Client: Which surface of the target does this nanobody cover?

Consultant: The target is an Alba-like domain-containing DNA/RNA-binding protein, and the binder covers parts of two helices, the neighbouring strands and a loop. Every structure and binding outcome here is computed rather than measured.

Client: These are the sequences, each numbered sequentially, with no antibody numbering scheme.

Target: MAYATAVMMHFQSGAKVLTVKARGRSISTAVDVVEVVRRRFFAGKLAIREISIGTQVLGEGSDIRNVSTIEIKVEKTG

Starting binder: QVQLVESGGGLVQAGGSLRLSCAASERTFGFGYLGWFRQAPGKEREFVAAIDSFDGKTDYADSVKGRFTISRDNNKNTISLQMNSLKPEDTAVYYCAASDIGLSSLRESTVDHWGQGTQVTVSS

In silico complex, binder last:
Amino acid sequence: MAYATAVMMHFQSGAKVLTVKARGRSISTAVDVVEVVRRRFFAGKLAIREISIGTQVLGEGSDIRNVSTIEIKVEKTG
Amino acid sequence: QVQLVESGGGLVQAGGSLRLSCAASERTFGFGYLGWFRQAPGKEREFVAAIDSFDGKTDYADSVKGRFTISRDNNKNTISLQMNSLKPEDTAVYYCAASDIGLSSLRESTVDHWGQGTQVTVSS
């Protein structure tokens, strides 16, 4: 709910677009937030414009890791 | 469990500088936003600065713009807050903060992990 509220406040401020970003295990949270606001709060007036997935190489030396990423672009249509 | 530990607080005269650091028990690249909040005695905790962990874009409260600089050490699991031109009004407990995902801003309500705080006292 806190993240959903933050999304609603973003659009109430006059913005039309928001990109939700996450890495690794936080990806499921990002998807949940987008789906909650789309289904419960915007009821067909929030379009998912782009979903970009990728890999980011992070860390240094012997501690280099590949981490999955997601960026979800949503737009207020109504 | 993610732990955030602040260091670098202390007593300084007005006009002076301090550098705060925050170390995370997990890799900082697992968070969406990292930042700092502060709480003066008898006041609500307020936003100070944040850095987007994806692109490095920074955001500052109006009261600290031009005086404070947030940075992240990409090779270490730390963020820092360089505080210059300190004023008595900057006296507060400073908290490191992190959110799991990146949205439009770092809000107190979307902070998933808090540090224990470090005291900064600016004498006149």
């Amino acid at each position: 709910m806190a993240y959903a509220t933050a999304v609603m406040m973003h659009f109430q401020s006059g913005a039309k677009v928001l990109t939700v970003k996450a890495r690794g295990r936080s990806i499921s949270t990002a998807v949940d937030v987008v789906e909650v606001v789309r289904r419960r709060f915007f009821a067909g007036k929030l379009a998912i414009r782009e979903i970009s997935i990728g890999t980011q190489v992070l860390g240094e030396g012997s501690d280099i890791r590949n981490v999955s990423t997601i960026e979800i672009k949503v737009e207020k249509t109504g | 469990q993610v732990q955030l530990v602040e260091s670098g607080g202390g007593l300084v005269q007005a006009g002076g500088s301090l550098r705060l650091s925050c170390a995370a028990s997990e890799r900082t690249f697992g968070f969406g936003y990292l930042g700092w909040f502060r709480q003066a005695p008898g006041k609500e905790r307020e936003f100070v600065a944040a850095i987007d962990s994806f692109d490095g874009k920074t955001d500052y409260a109006d009261s600290v713009k031009g005086r404070f600089t947030i940075s992240r050490d990409n090779n270490k699991n730390t963020i820092s807050l360089q505080m210059n031109s300190l004023k008595p009004e900057d006296t507060a407990v400073y908290y490191c903060a992190a959110s799991d995902i990146g949205l439009s801003s770092l809000r107190e309500s979307t902070v998933d992990h808090w540090g224990q705080g470090t005291q900064v006292t600016v004498s006149s």

The first candidate carries Asp55Tyr in CDR2 and Ser99Met in CDR3. How does it fare?

Consultant: It is predicted to bind better and becomes the working design. Asp55 only grazes the target's Lys21, whereas Tyr55 packs against its Glu71 and hydrogen-bonds to it. Met99 lies against the target's Tyr3, which serine hardly reaches. Both larger side chains plausibly fill unused space, but their contributions cannot be separated.

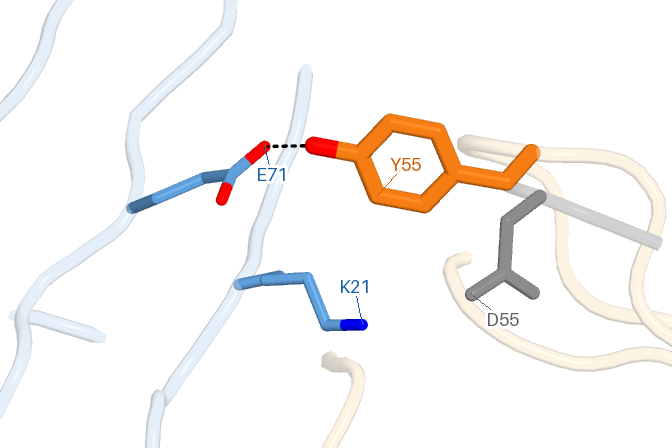
Asp55Tyr near the target's Lys21 and Glu71, with the old side chain gray, the new one orange and target residues blue. Throughout, dashed lines are the polar contacts of just the one model drawn; the description keeps to bonds found in a majority of the models.

Client: What about Arg27Asp with Ser53Tyr?

Consultant: Predicted affinity is about the same, so the working design stays. In CDR1, Asp27 turns a like-charge encounter with the target's Arg65 into a salt bridge. Tyr53 still leans on the target's Arg23 but loses serine's backbone hydrogen bond to it. A gain and a loss may cancel.

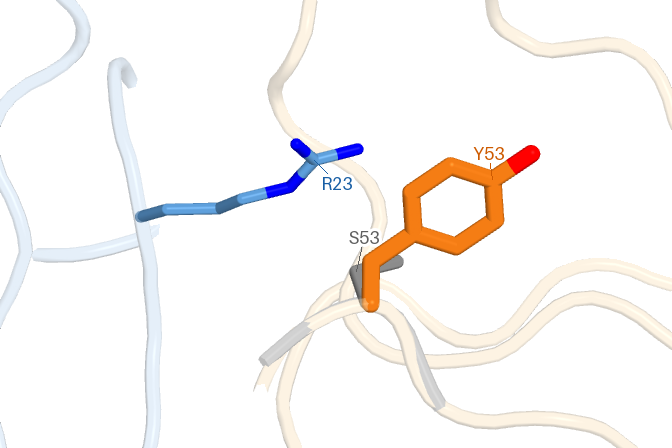
Ser53Tyr beside the target's Arg23.

Client: And Phe54Trp alone?

Consultant: That is expected to reduce affinity. Phe54 rests on the target's Lys21, Ala22 and Arg23, with a backbone hydrogen bond to its Gln56. Tryptophan keeps only the Lys21 and Ala22 contacts, suggesting that the larger ring fits this strand less well.

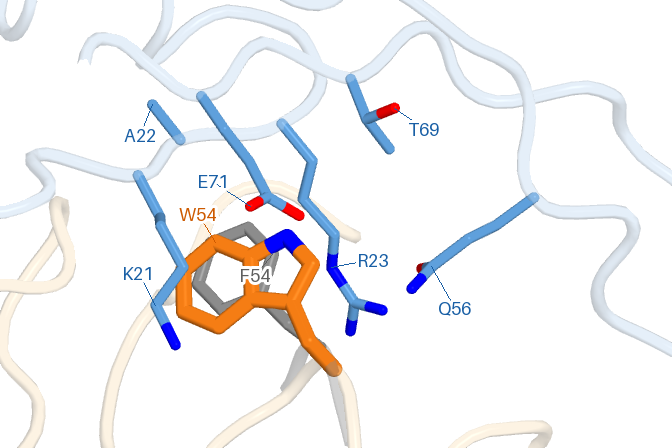
Phe54Trp with the target's Lys21, Ala22, Arg23 and Gln56.

Client: Suppose Phe54Tyr comes with Asp112Gly.

Consultant: The candidate scores far below the working design, and no reliable bound structure emerges. Tyrosine adds a hydroxyl to a well-packed ring, while glycine removes the CDR3 side chain that hydrogen-bonds to the target's Tyr3 and packs against it. Either could be responsible.

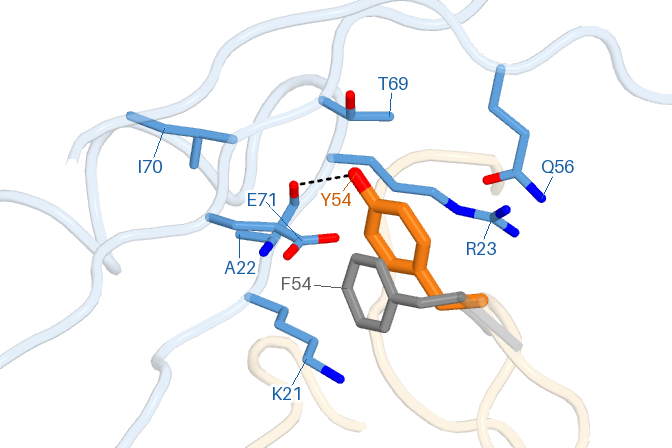
Phe54Tyr among the target's Lys21, Ala22, Arg23 and Glu71.

Client: What does Thr110Trp do in CDR3?

Consultant: It is predicted to bind worse. Thr110 sits against the target's Ala2 and Tyr3, but tryptophan touches Ala6 instead. The binder's Leu103 gains the target's Leu18 while its Ile101 loses Val33, so the bulky ring may shift the loop on the helices.

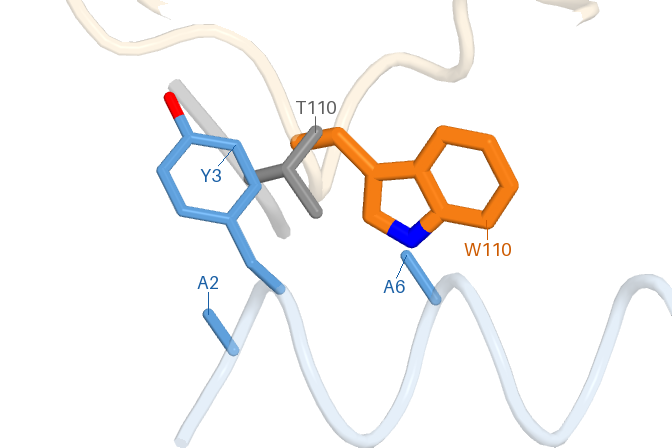
Thr110Trp near the target's Ala2, Tyr3 and Ala6.

Client: How about Asp100Thr, in the same loop?

Consultant: Affinity is expected to fall. Asp100 makes backbone hydrogen bonds with the target's Tyr3 and Ser26. Threonine keeps the first and packs on Ser26 and Thr29, while the binder's Ile101 loses the target's Ala22. Aspartate may better support the loop's shape.

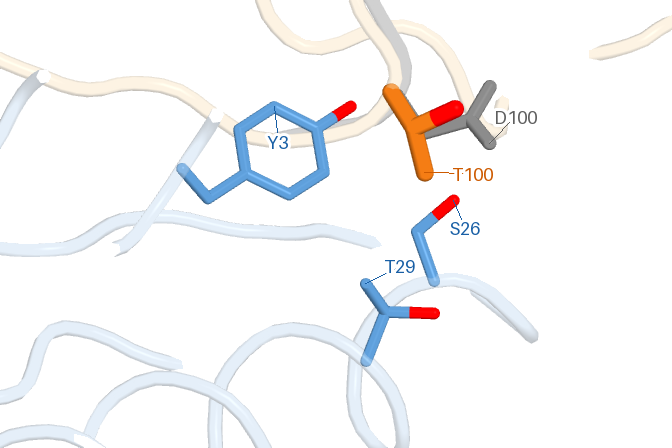
Asp100Thr with the target's Tyr3, Ser26 and Thr29.

Client: Next is Thr28Glu plus Thr110Met.

Consultant: It scores level with the working design and is not carried forward. Glu28 replaces a hydrogen bond to the target's Arg25 with a salt bridge and packing. Met110, like tryptophan, trades the target's Ala2 and Tyr3 for Ala6. That trade, or new like-charge encounters with the target's Glu60 and Asp63, may offset the bridge.

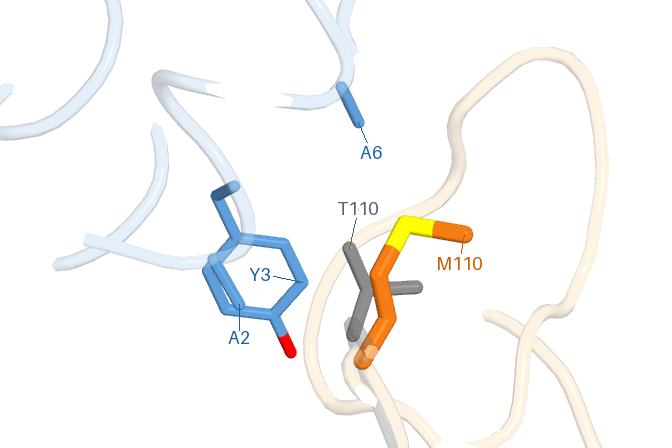
Thr110Met near the target's Ala2, Tyr3 and Ala6.

Client: And Tyr55His together with Thr110Ile?

Consultant: This pair is predicted to bind worse. His55 keeps the hydrogen bond to the target's Glu71 but loses the packing. Ile110 retains the target's Ala2 and Tyr3 and adds Ala6, yet the binder's Met99 comes off Tyr3 and its Ile101 off Ala22. The lost packing may outweigh the gains.

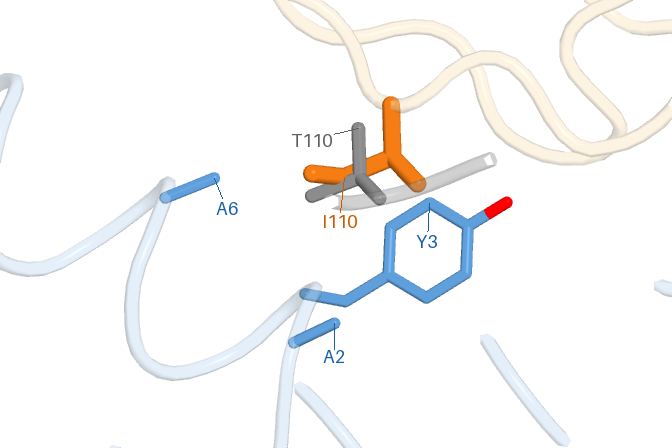
Thr110Ile with the target's Ala2, Tyr3 and Ala6.

Client: What happens with Thr28Ile and Phe31Leu in CDR1?

Consultant: Together they are expected to reduce affinity. Ile28 gives up threonine's hydrogen bond to the target's Arg25 for a backbone bond to Arg23. Leu31 scarcely touches Arg23, where Phe31 has a backbone bond. The binder's Ser53 also loses contacts, hinting at a disturbance beyond CDR1.

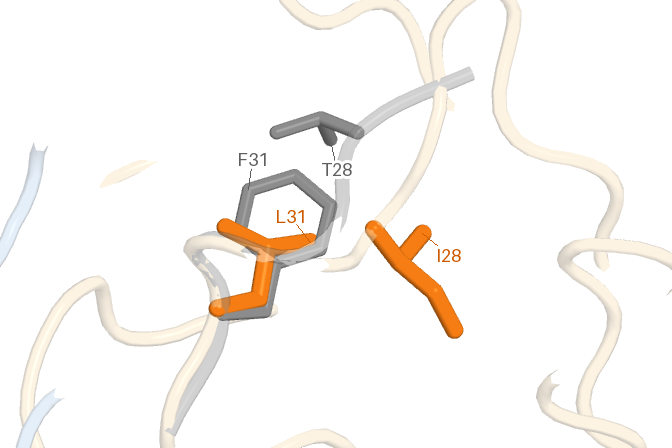
Thr28Ile and Phe31Leu, with the old binder overlaid on the new pose and no target residue close enough to draw.

Client: Take Gly30Ala with Phe54Tyr.

Consultant: That candidate scores below the working design. Ala30 loses glycine's backbone hydrogen bond to the target's Ser26. Tyr54 stays on the target's Lys21 and Arg23 but leaves Ala22 and Gln56. No replacement so far reproduces phenylalanine's fit, though Gly30Ala could share the blame.

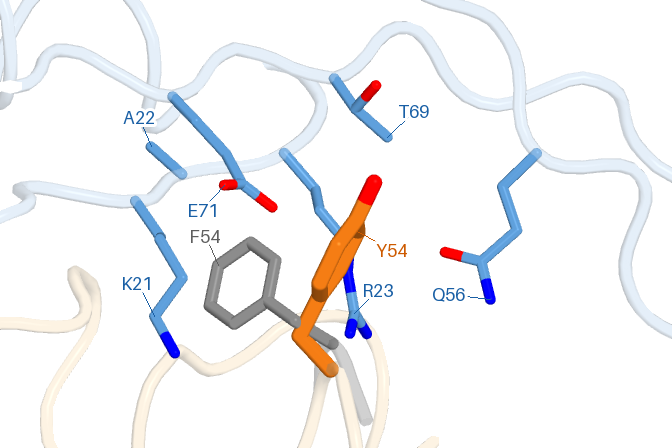
Phe54Tyr beside the target's Lys21, Ala22, Arg23 and Gln56.

Client: What of Ile101Val and Gly102Pro?

Consultant: They are predicted to bind far worse, with no dependable pose. Ile101 nestles among the target's Tyr3, Ala22, Thr29, Ala30 and Val33, and valine offers that largely nonpolar pocket less to grip. Gly102 pairs backbone to backbone with the target's Lys21. Proline lacks an amide hydrogen and restricts the backbone, so it may prevent that pairing.

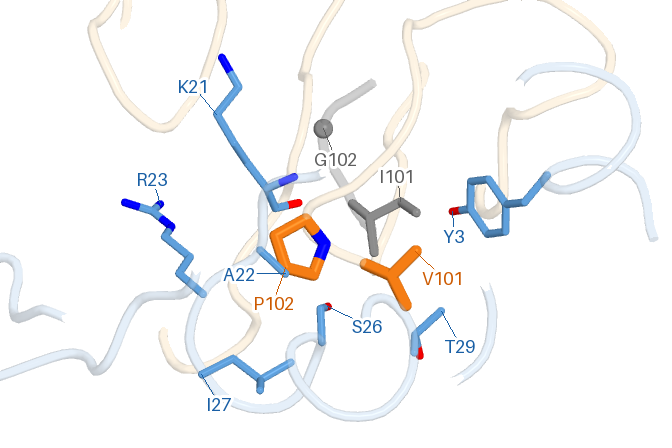
Ile101Val and Gly102Pro overlaid on the earlier design's pose, near the target's Tyr3, Lys21, Ala22 and Thr29.

Client: How does Asp100Arg compare?

Consultant: A large drop in affinity is expected. As with threonine, the backbone bond to the target's Tyr3 survives, the one to Ser26 goes, and the binder's Ile101 leaves Ala22. The contacts alone don't explain the steeper fall, but a long, positive side chain may be hard to accommodate here.

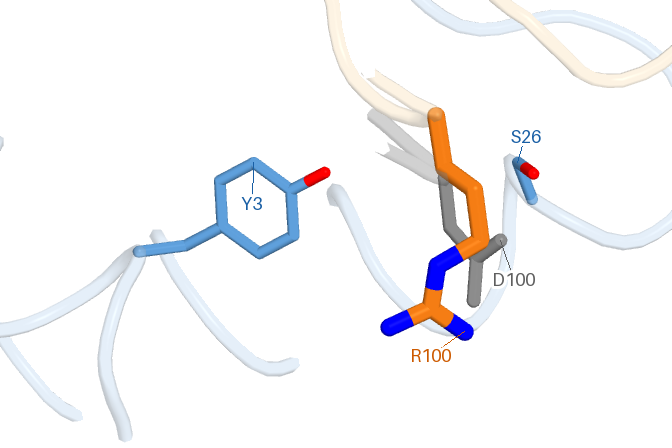
Asp100Arg near the target's Tyr3 and Ser26.

Client: Now Gly102Lys with Asp112Pro.

Consultant: It scores far below the working design. Lys102 keeps the backbone pairing and packs on the target's Lys21, but brings two positive charges together. Pro112 still touches the target's Tyr3 without aspartate's hydrogen bond, and the binder's Tyr55 loses its bond to Glu71. Both repulsion and lost bonds could contribute.

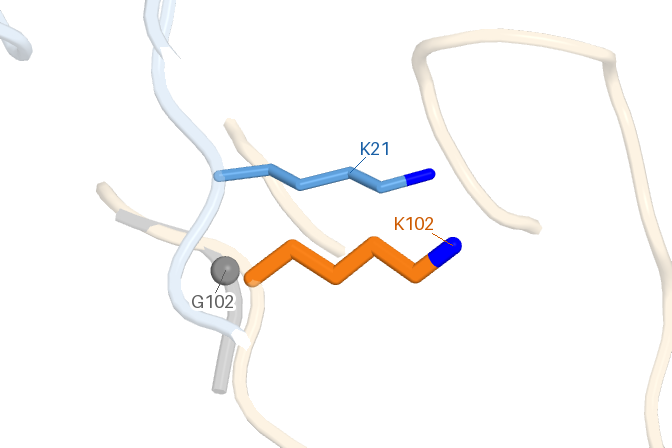
Gly102Lys beside the target's Lys21.

Client: And Gly102His by itself?

Consultant: This mutation is expected to enhance affinity, and it joins the working design. His102 preserves the backbone pairing and adds packing on the target's Lys21, probably helping because histidine is mostly uncharged. The binder's Phe54 also gains the target's Thr69, and its Leu103 gains Tyr3.

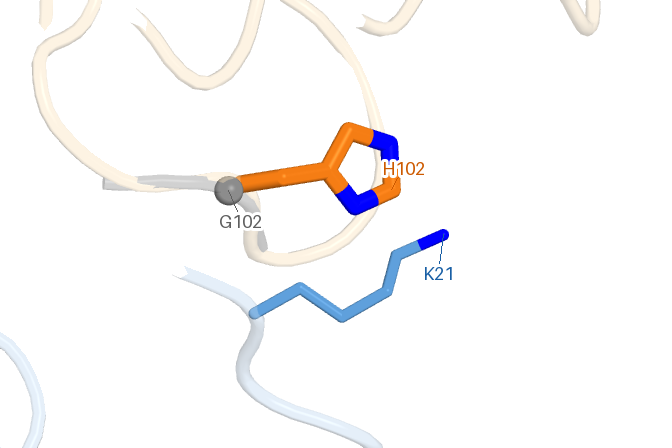
Gly102His beside the target's Lys21.

Client: What follows from Arg27Lys and Leu103Asp?

Consultant: Binding is predicted to be far worse, and the complex cannot be modelled reliably. Arg27 forms a salt bridge with the target's Asp63, which lysine could in principle keep. Leu103 packs against the target's Tyr3, Val7 and Val20. Burying a charge in that hydrophobic patch is the likelier problem, though it isn't isolated.

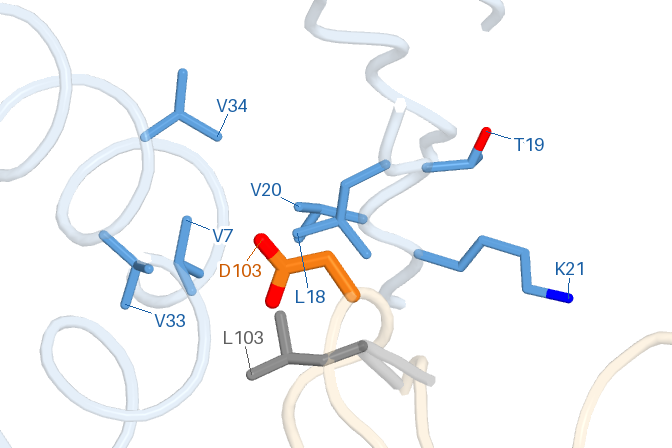
Leu103Asp overlaid on the earlier design's pose, near the target's Val7, Leu18 and Val20.

Client: Consider Thr28Ile alongside Asp100Met.

Consultant: The pair scores far below the working design and yields no trustworthy pose. Thr28 now only brushes the target's Arg25, while Asp100 has a backbone bond to its Ser26. The result fits the other substitutions at 100, but Ile28 may contribute too.

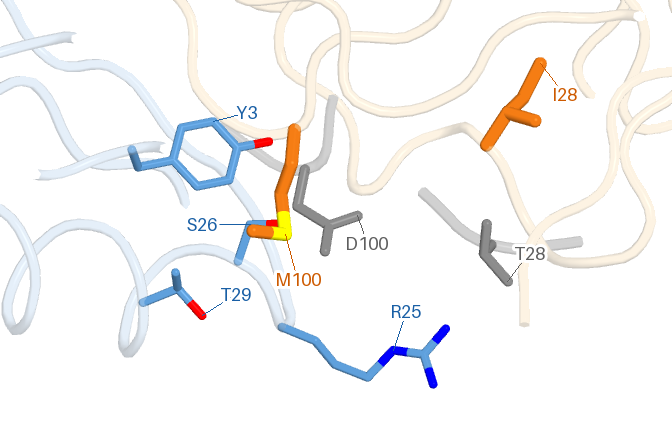
Asp100Met and Thr28Ile with the target's Tyr3, Arg25, Ser26 and Thr29.

Client: What about Ser53Thr with His102Ser?

Consultant: It is predicted to bind better and becomes the working design. Thr53 swaps serine's backbone bond with the target's Gln56 for backbone and side-chain hydrogen bonds to Arg23. Ser102 keeps the pairing and packing with the target's Lys21 and adds a hydrogen bond. Small hydroxyl groups seem to suit these basic residues, although neither mutation can be credited alone. The binder's Asp100 loses its Ser26 bond, so that bond appears dispensable.

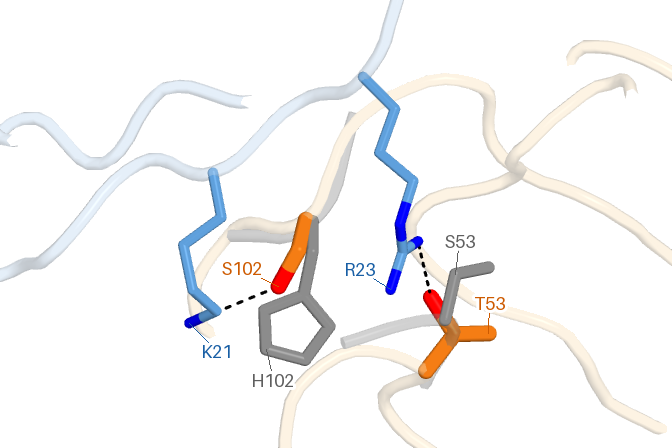
His102Ser and Ser53Thr with the target's Lys21 and Arg23.

Client: And Phe29Arg plus Leu103Tyr?

Consultant: They are expected to reduce affinity sharply. Phe29 lightly touches the target's Ser26 and Leu58, whereas arginine lies against its similarly charged Arg25. Tyr103 keeps leucine's contacts and adds the target's Ala6 and Leu18, but the binder's Arg107 leaves Met9 and its Thr110 leaves Ala2. Repulsion or crowding may outweigh the extra packing.

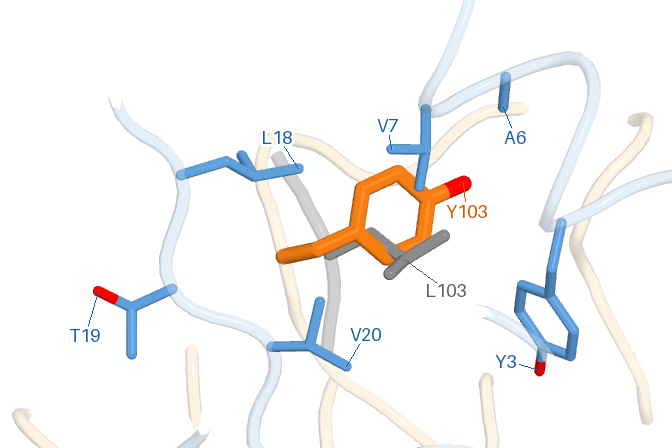
Leu103Tyr among the target's Tyr3, Ala6, Val7, Leu18 and Val20.

Client: Which design is best overall?

Consultant: The one combining Ser53Thr, Asp55Tyr, Ser99Met and Gly102Ser. It is predicted to bind far better than the start, with a confidently modelled interface.

Final binder: QVQLVESGGGLVQAGGSLRLSCAASERTFGFGYLGWFRQAPGKEREFVAAIDTFYGKTDYADSVKGRFTISRDNNKNTISLQMNSLKPEDTAVYYCAAMDISLSSLRESTVDHWGQGTQVTVSS

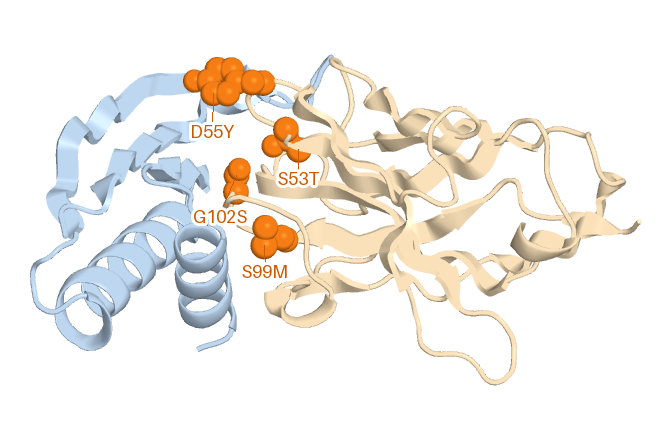
The whole final complex, with the target pale blue, the binder pale orange and side chains differing from the start as orange spheres.

Client: So what does this target want from a binder?

Consultant: On the helical side, the predictions favor hydrophobic Ile101 and Leu103 as the binder's anchors, with Met99, Thr110 and hydrogen-bonding Asp112 around the target's Tyr3. Aspartate remains preferred at 100, perhaps for loop shape.

Along the target's strand from Lys21 to Arg23, they favor Asp52 for a salt bridge, a small hydroxyl at 53 and phenylalanine at 54, with Tyr55 reaching the target's Glu71. Binder position 102 does best with a largely neutral side chain that touches Lys21 and preserves the backbone pairing.

They disfavor tryptophan at 54 or 110, and threonine or arginine at 100. Paired mutations also caution against proline in CDR3, charge at 103, and positive residues facing the target's Lys21 or Arg25. An added contact need not help when neighbouring residues lose theirs.